The starting design was a 64-residue minibinder that lay with its second strand paired against a strand of the target, a Fis family transcriptional regulator from Pseudomonas.

Target sequence: MPPGKRELARIERRLMTTLTEACETAKGEIEGFTWLTHAADLNALAETLNVIWVFETQADRKRALVNAKARIFELTALALNEANIDLIPSNLNVRFDSEEECQRTHGGDWNTRLTQSRVSKGG

Starting binder sequence: MRRRRYRIRVAFRVLSGYGSFYFHFTLWAETREEAERIKALLEEVLSRLPGVEVVFIEVVEEEV

Co-folded model of the target and the binder:
């Protein structure tokens, strides 16, 4: 049963807040982390939510994949839980990217890079 | 950087041809005046970008 328009807006607003808080926490803990973005179809949140954690350099990204992956998954799951989004942790779509790679491949154009990633992968 | 007195919490969305992406980031400033200037600048810049909607830009005082 889909949630109503008012409840979707409430979930969206809470998630904006809780993921921003996760960003704040991670900036204090994880070297090279800069910002994060998420995308979701609110009508199919569990199936479409993805969260992309962006690092300054590819070296920072690779180091985080080795040393901070579990923490980043934890912070993401906590933010979702605080927003009343009930996802099984193994279903979290969390990705790591970098400003350096976006600059190299897309000239720093995150809108194009993020949109192309979403279109080229059906699911 | 040894102290962060004011946090600027930023969240906005960008509508593209394939849906929306939501952006989250945090900036710090040492004075409220600096934080409010950053907030005003972000509001001005983001409001002029087509397809961009600010969800919030908030200045929060931190106790160190």
């Amino acid at each position: 049963m889909p949630p109503g328009k008012r409840e979707l807006a409430r979930i969206e607003r809470r998630l904006m807040t809780t993921l921003t808080e996760a960003c704040e926490t991670a900036k204090g803990e994880i070297e090279g982390f800069t910002w994060l973005t998420h995308a979701a179809d609110l009508n199919a949140l569990a199936e479409t939510l993805n969260v992309i954690w962006v690092f300054e350099t590819q070296a920072d990204r690779k180091r985080a994949l080795v040393n901070a992956k579990a923490r980043i998954f934890e912070l993401t799951a906590l933010a979702l839980n605080e927003a009343n989004i009930d996802l099984i942790p193994s279903n979290l779509n969390v990705r790591f990217d970098s400003e350096e790679e976006c600059q190299r491949t897309h000239g720093g154009d995150w809108n194009t890079r993020l949109t192309q990633s979403r279109v080229s992968k059906g699911g | 950087m040894r102290r962060r007195r004011y946090r600027i919490r930023v969240a906005f969305r960008v509508l593209s041809g394939y849906g929306s992406f939501y952006f989250h980031f945090t900036l710090w400033a040492e004075t409220r005046e600096e934080a409010e200037r950053i907030k005003a600048l972000l509001e001005e810049v983001l409001s002029r970008l087509p397809g961009v909607e600010v969800v919030f830009i908030e200045v929060v005082e931190e106790e160190v």

Binder Tyr22 and His24 formed backbone hydrogen bonds with target His38 and Leu36, respectively. On one face of the paired strands, binder Phe21, Phe23 and Phe25 covered a patch that included target Trp35, Ala39 and Leu114. On the other, side chains from the binder's first three strands met the target's helical stretch from Glu12 to Lys27. All structures and binding outcomes here were computed, and none had experimental support. Substitutions were made in the binder, and each round was compared with the baseline, the best design up to that point.

Round 1 combined R13H and F56S, and the variant ranked worse than the starting design. Binder Arg13, on the first strand, had formed a salt bridge with target Glu12, while Phe56, on the third, had rested against target Met16, Thr17 and Thr20. The variant could not be placed reliably. Losing either the charge or the aromatic surface could have been responsible.

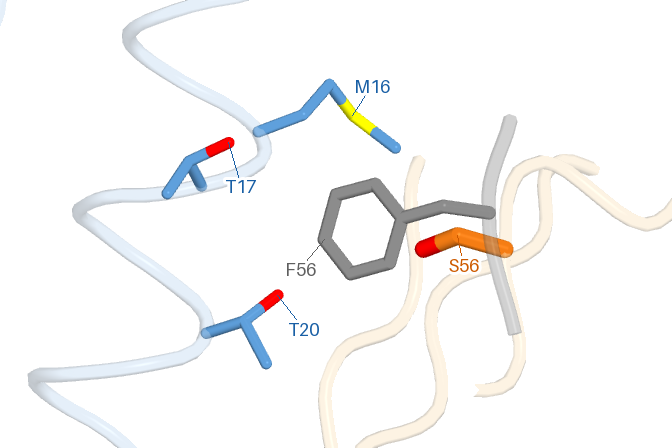
F56S beside target Met16, Thr17 and Thr20, with the old side chain in gray, the new one in orange and target residues in blue. The close-ups each come from a single predicted structure, whose polar contacts are dashed; some don't hold up in repeat predictions, and the text doesn't count them.

Round 2 tested F56Q alone, which was predicted to bind more weakly. No dependable pose emerged for the glutamine variant. With binder Arg13 intact, the result suggested that the phenyl ring mattered in its own right, probably because it covered target Met16 and the nearby threonines better than a flexible polar amide could.

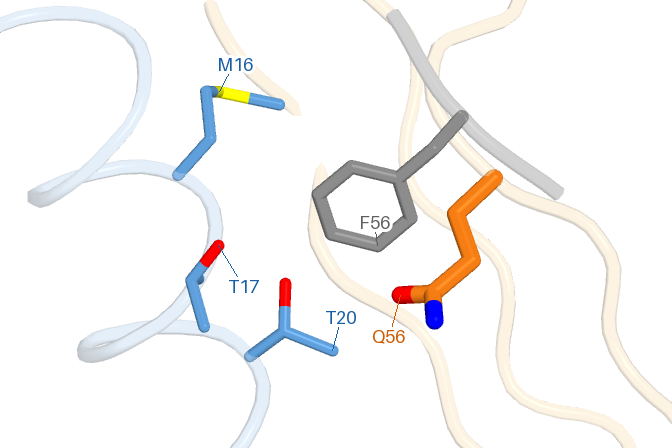
F56Q with target Met16, Thr17 and Thr20.

In round 3, H24L ranked far worse. Binder His24, on the second strand, had nestled among target Met16, Leu19, Thr20 and Leu36, hydrogen bonding to Thr20, His38 and the backbone of Met16. Leucine offered nonpolar bulk but no side-chain donor or acceptor. Its placement was uncertain, but the likely lesson was that this site needed polar partners as well as filling.

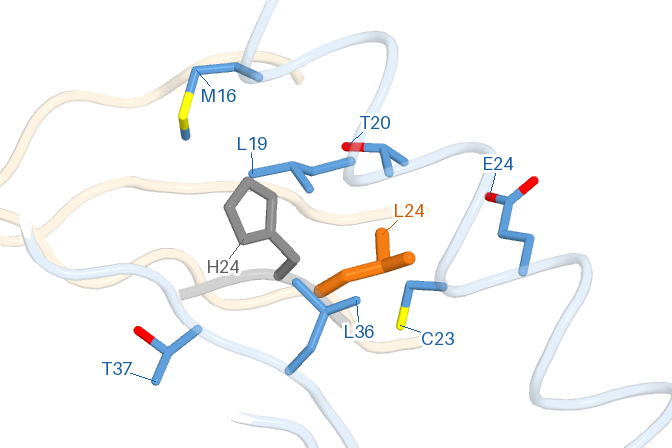
H24L among target Met16, Leu19, Thr20 and Leu36.

Round 4 paired H24M with T26Y and was computed to be strongly unfavorable. Binder Thr26, further along the second strand, had touched target Glu24 and made a backbone hydrogen bond to target Lys27. The new complex was too uncertain to interpret. Methionine lacked the histidine's ring nitrogens, and tyrosine may have crowded the helix, but these effects could not be separated.

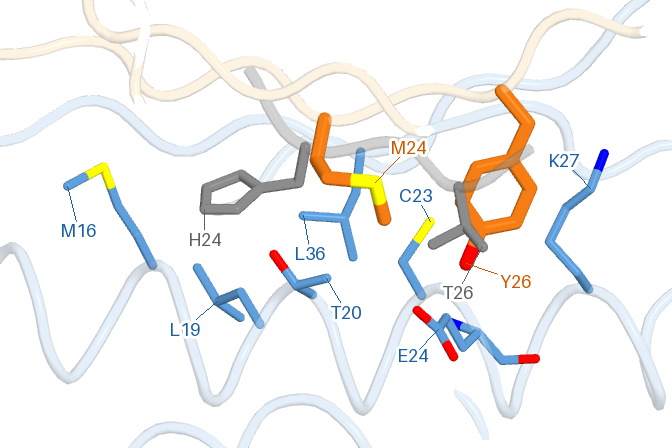
H24M and T26Y near target Met16, Thr20, Glu24 and Lys27.

Round 5 made H24R, and the design was predicted to bind much worse. Arginine can donate hydrogen bonds, yet it gave no trustworthy arrangement against the target. Polarity alone therefore seemed insufficient: a long, charged side chain probably could not reproduce the fit of a compact ring between target Thr20 and His38.

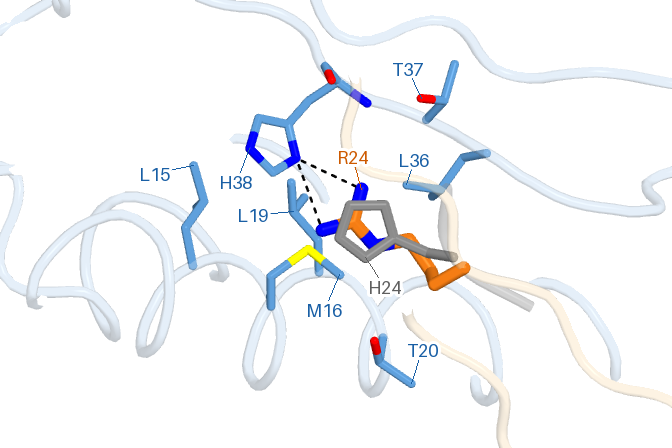
H24R with target Met16, Thr20, Leu36 and His38.

Round 6 introduced R9W and H24K, which together ranked far worse. Binder Arg9, on the first strand, had formed salt bridges with target Glu21 and Glu24. Tryptophan removed that positive charge, while lysine replaced the histidine ring with a flexible amine. Either could have hurt, and the prediction settled on no clear binding mode. The starting design remained the baseline.

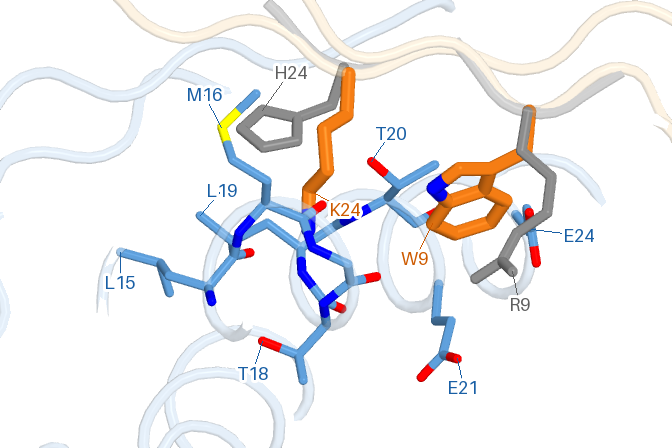
H24K and R9W laid onto the earlier design's pose, near target Met16, Thr20, Glu21 and Glu24.

Round 7 made V55Y, and the design was predicted to bind much more tightly. Binder Val55, on the third strand, had leaned against target Met16. Tyrosine kept that contact and added a hydrogen bond to target Glu12. Its ring and hydroxyl apparently suited a part of the helix where a nonpolar side chain lay one turn from a carboxylate. V55Y was carried forward into the baseline.

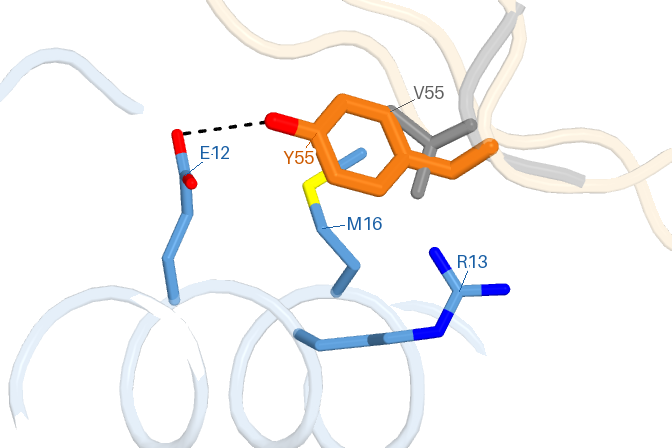
V55Y beside target Glu12, Arg13 and Met16.

In round 8, Y22P together with Y55V ranked far worse than the new baseline. Binder Tyr22 had contacted target Glu12, Met16 and His38, hydrogen bonding to Glu12 through its side chain and to Thr37 and His38 through its backbone. Proline lacks a backbone NH and could have disrupted the strand pairing, although no reliable pose showed this. Because Y55V also undid the previous gain, the cost of proline itself was unknown.

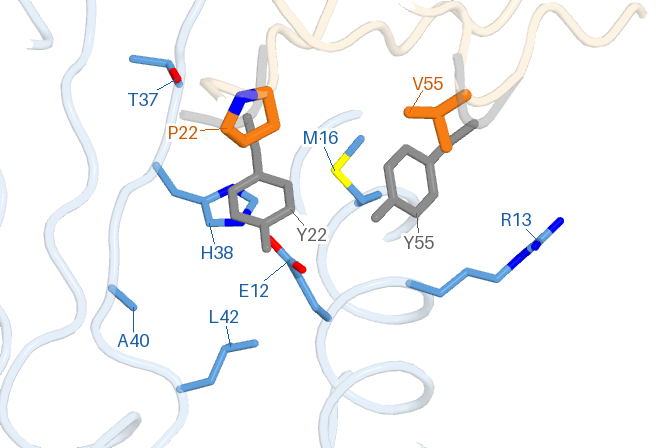
Y22P and Y55V with target Glu12, Met16, Thr37 and His38.

Round 9 combined F21M and H24F, a pair computed to be strongly unfavorable. Binder Phe21, on the second strand, had sat against target Ala39, Leu114, Thr115 and Arg118, and methionine gave up its flat ring. Phenylalanine at position 24 retained a ring but lost the hydrogen-bonding nitrogens. The new contacts were unresolved; the outcome matched earlier His24 replacements without isolating either substitution.

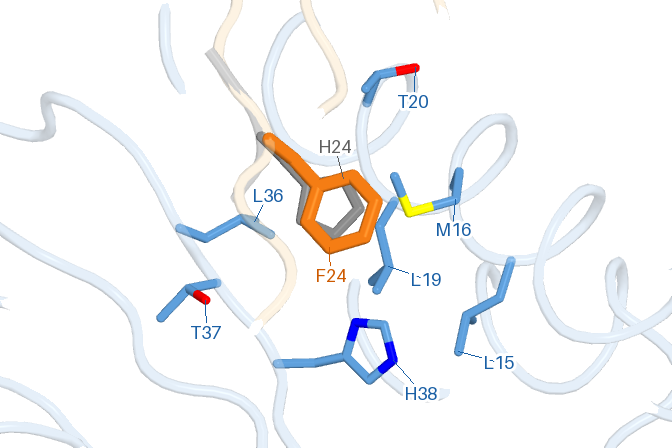
H24F among target Met16, Leu19, Thr20, Leu36 and His38.

Round 10 tested R9Y with H24K, and the variant was predicted to bind much more weakly. In this baseline, binder Arg9 had formed a salt bridge with target Glu24, which neutral tyrosine could not supply. No convincing complex was obtained. As in round 6, the simultaneous loss of His24 obscured whether position 9 could accept an aromatic residue.

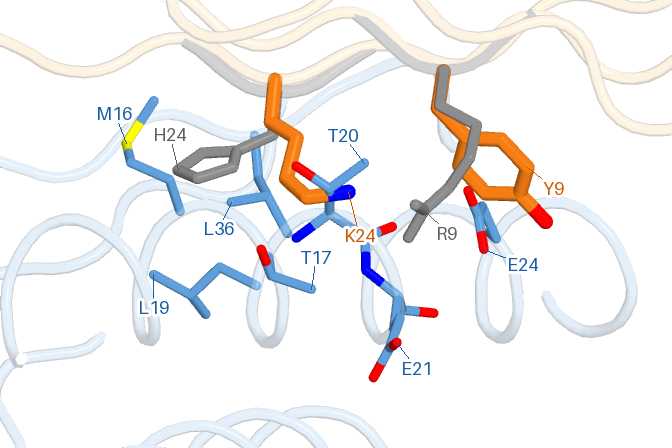
H24K and R9Y overlaid on the earlier design's pose, with target Thr20, Glu21, Glu24 and Leu36.

Round 11 brought together H24F and F56M and ranked far worse. Methionine might have preserved some of the nonpolar contact between binder Phe56 and the target helix, but the variant's position was too doubtful to tell. Loss of the histidine's side-chain hydrogen bonds was again a plausible cause, with the contribution of F56M undetermined.

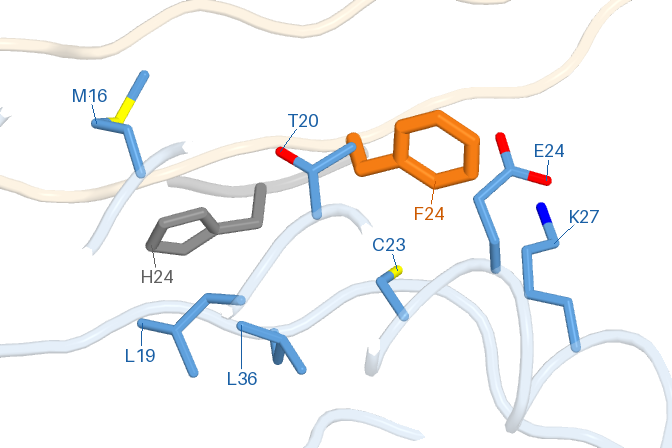
H24F beside target Met16, Leu19, Thr20 and Leu36.

In round 12, F25K ranked about the same as the baseline. Binder Phe25, on the second strand, had rested on target Trp35, and lysine did so too. The methylene groups of lysine can lie along an indole ring, which may explain why an aromatic partner was dispensable here. The substitution was not kept.

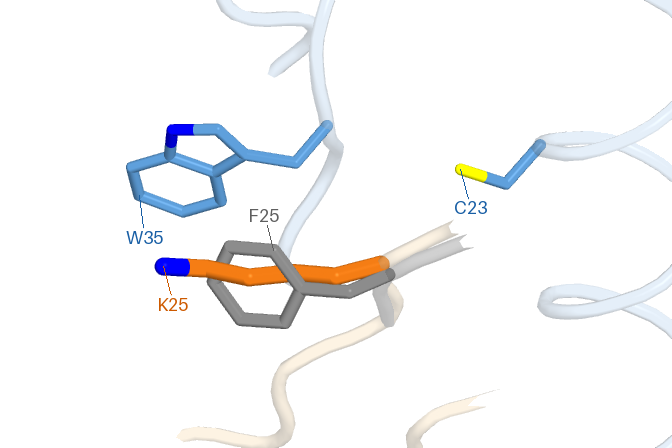
F25K with target Cys23 and Trp35.

Round 13 paired F21W with L27G, and the design was predicted to bind better. Binder Trp21 retained the contacts with target Ala39, Leu114 and Arg118, lost Thr115, and gained Thr37, His38 and Ile52. On the same strand, binder Leu27 had made no persistent target contact, and glycine only grazed target Lys27, against which binder Thr26 now also packed. The larger indole's reach across the target sheet seemed the likelier source of the gain, but neither substitution was tested alone. Both joined V55Y in the baseline.

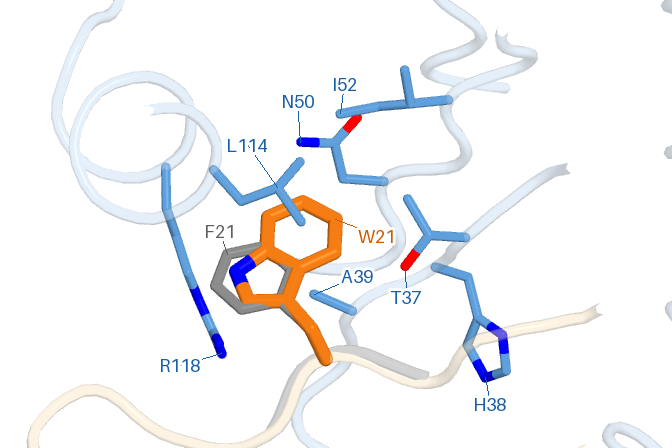
F21W among target Thr37, His38, Ala39, Ile52, Leu114 and Arg118.

Round 14 repeated F25K on this baseline, and predicted binding was essentially unchanged. Lysine again took over the phenylalanine's contact with target Trp35, suggesting that the tolerance held with either aromatic residue at binder position 21. Phe25 was retained.

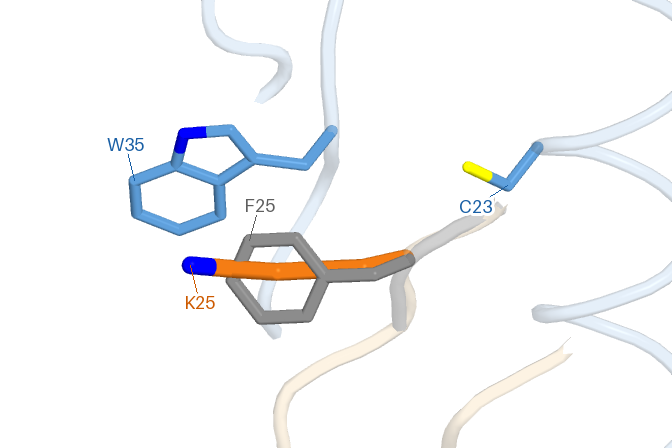
F25K next to target Trp35 and Cys23.

Round 15 combined S20P and T26S, which were computed to be roughly neutral. Binder Ser20, early in the second strand, had made a backbone hydrogen bond to target Arg118, whereas proline merely brushed target His38, Ala39 and Arg118. Binder Ser26 kept the contact with target Glu24 and the backbone hydrogen bond to Lys27, but no longer packed against that lysine. The lost interactions appeared to be minor or offset, and the baseline stood.

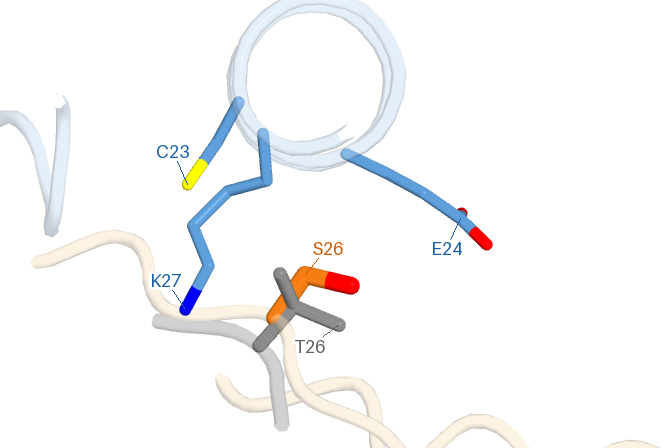
T26S with target Cys23, Glu24 and Lys27.

In round 16, T26S with L49R ranked about level with the baseline. Binder position 49 lay in a loop, where neither leucine nor arginine consistently reached the target. Ser26 behaved as before, supporting the inference that the threonine's methyl group contributed little. Neither substitution was adopted.

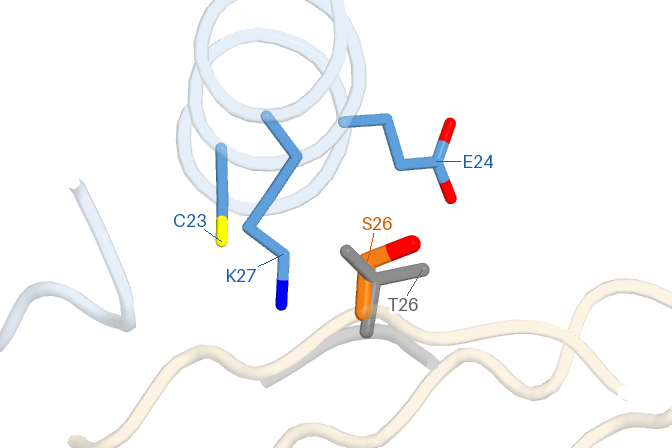
T26S beside target Glu24, Lys27 and Cys23.

Round 17 tested Y22Q, which was predicted to bind more weakly. Glutamine preserved the backbone hydrogen bonds to target Thr37 and His38 and still touched Met16 and His38, but it lost the tyrosine's hydrogen bond and packing with target Glu12. A new contact between binder Thr26 and target Cys23 did not make up the difference. The tyrosine's reach to Glu12 therefore seemed valuable beyond the strand pairing, and Tyr22 stayed.

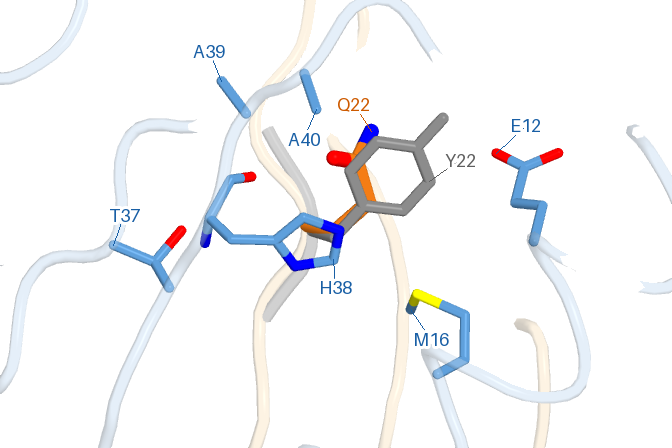
Y22Q with target Glu12, Met16, Thr37 and His38.

The best design overall was the one from round 13, carrying F21W, L27G and V55Y. It ranked far better than the starting design, and its interface was predicted with confidence.

Final binder sequence: MRRRRYRIRVAFRVLSGYGSWYFHFTGWAETREEAERIKALLEEVLSRLPGVEVYFIEVVEEEV

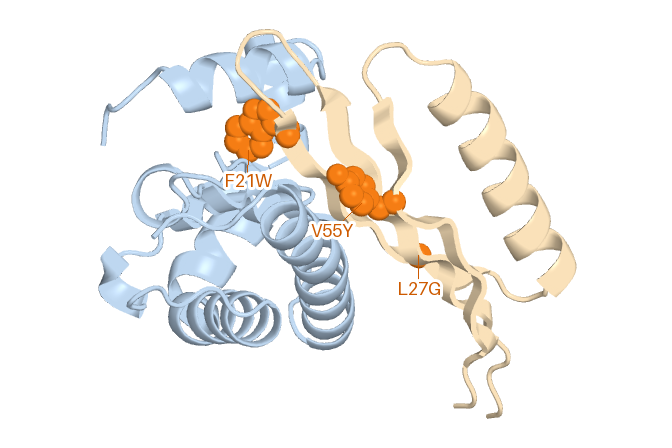
The whole final complex, with the target in pale blue, the binder in pale orange and the changes F21W, L27G and V55Y marked as orange spheres.

Against this target, the predictions favored a binder strand paired with target Leu36 and His38, with histidine at binder position 24 supplying both a compact shape and hydrogen bonds. They favored tyrosines at binder positions 22 and 55, each covering target Met16 while hydrogen bonding to Glu12, and phenylalanine at position 56 against target Thr17 and Thr20. On the opposite face, the preferred design had a large aromatic, Trp21, which arrived together with Gly27 and spanned target Thr37, Ile52 and Leu114. Binder Phe23 packed alongside it but was never varied, and binder Arg9 and Arg13 complemented target Glu24 and Glu12 but were never changed alone.

There was room for lysine at binder position 25 and, in the pairs tested, for proline at 20, serine at 26 and arginine at 49, none with a predicted benefit. The clearest thing to avoid was replacing binder His24, since every variant that did so ranked far worse, whether the replacement was aliphatic, aromatic or positively charged. The predictions also disfavored shrinking binder Tyr55 back to valine, or exchanging the ring of Tyr22 or Phe56 for a flexible polar side chain such as glutamine.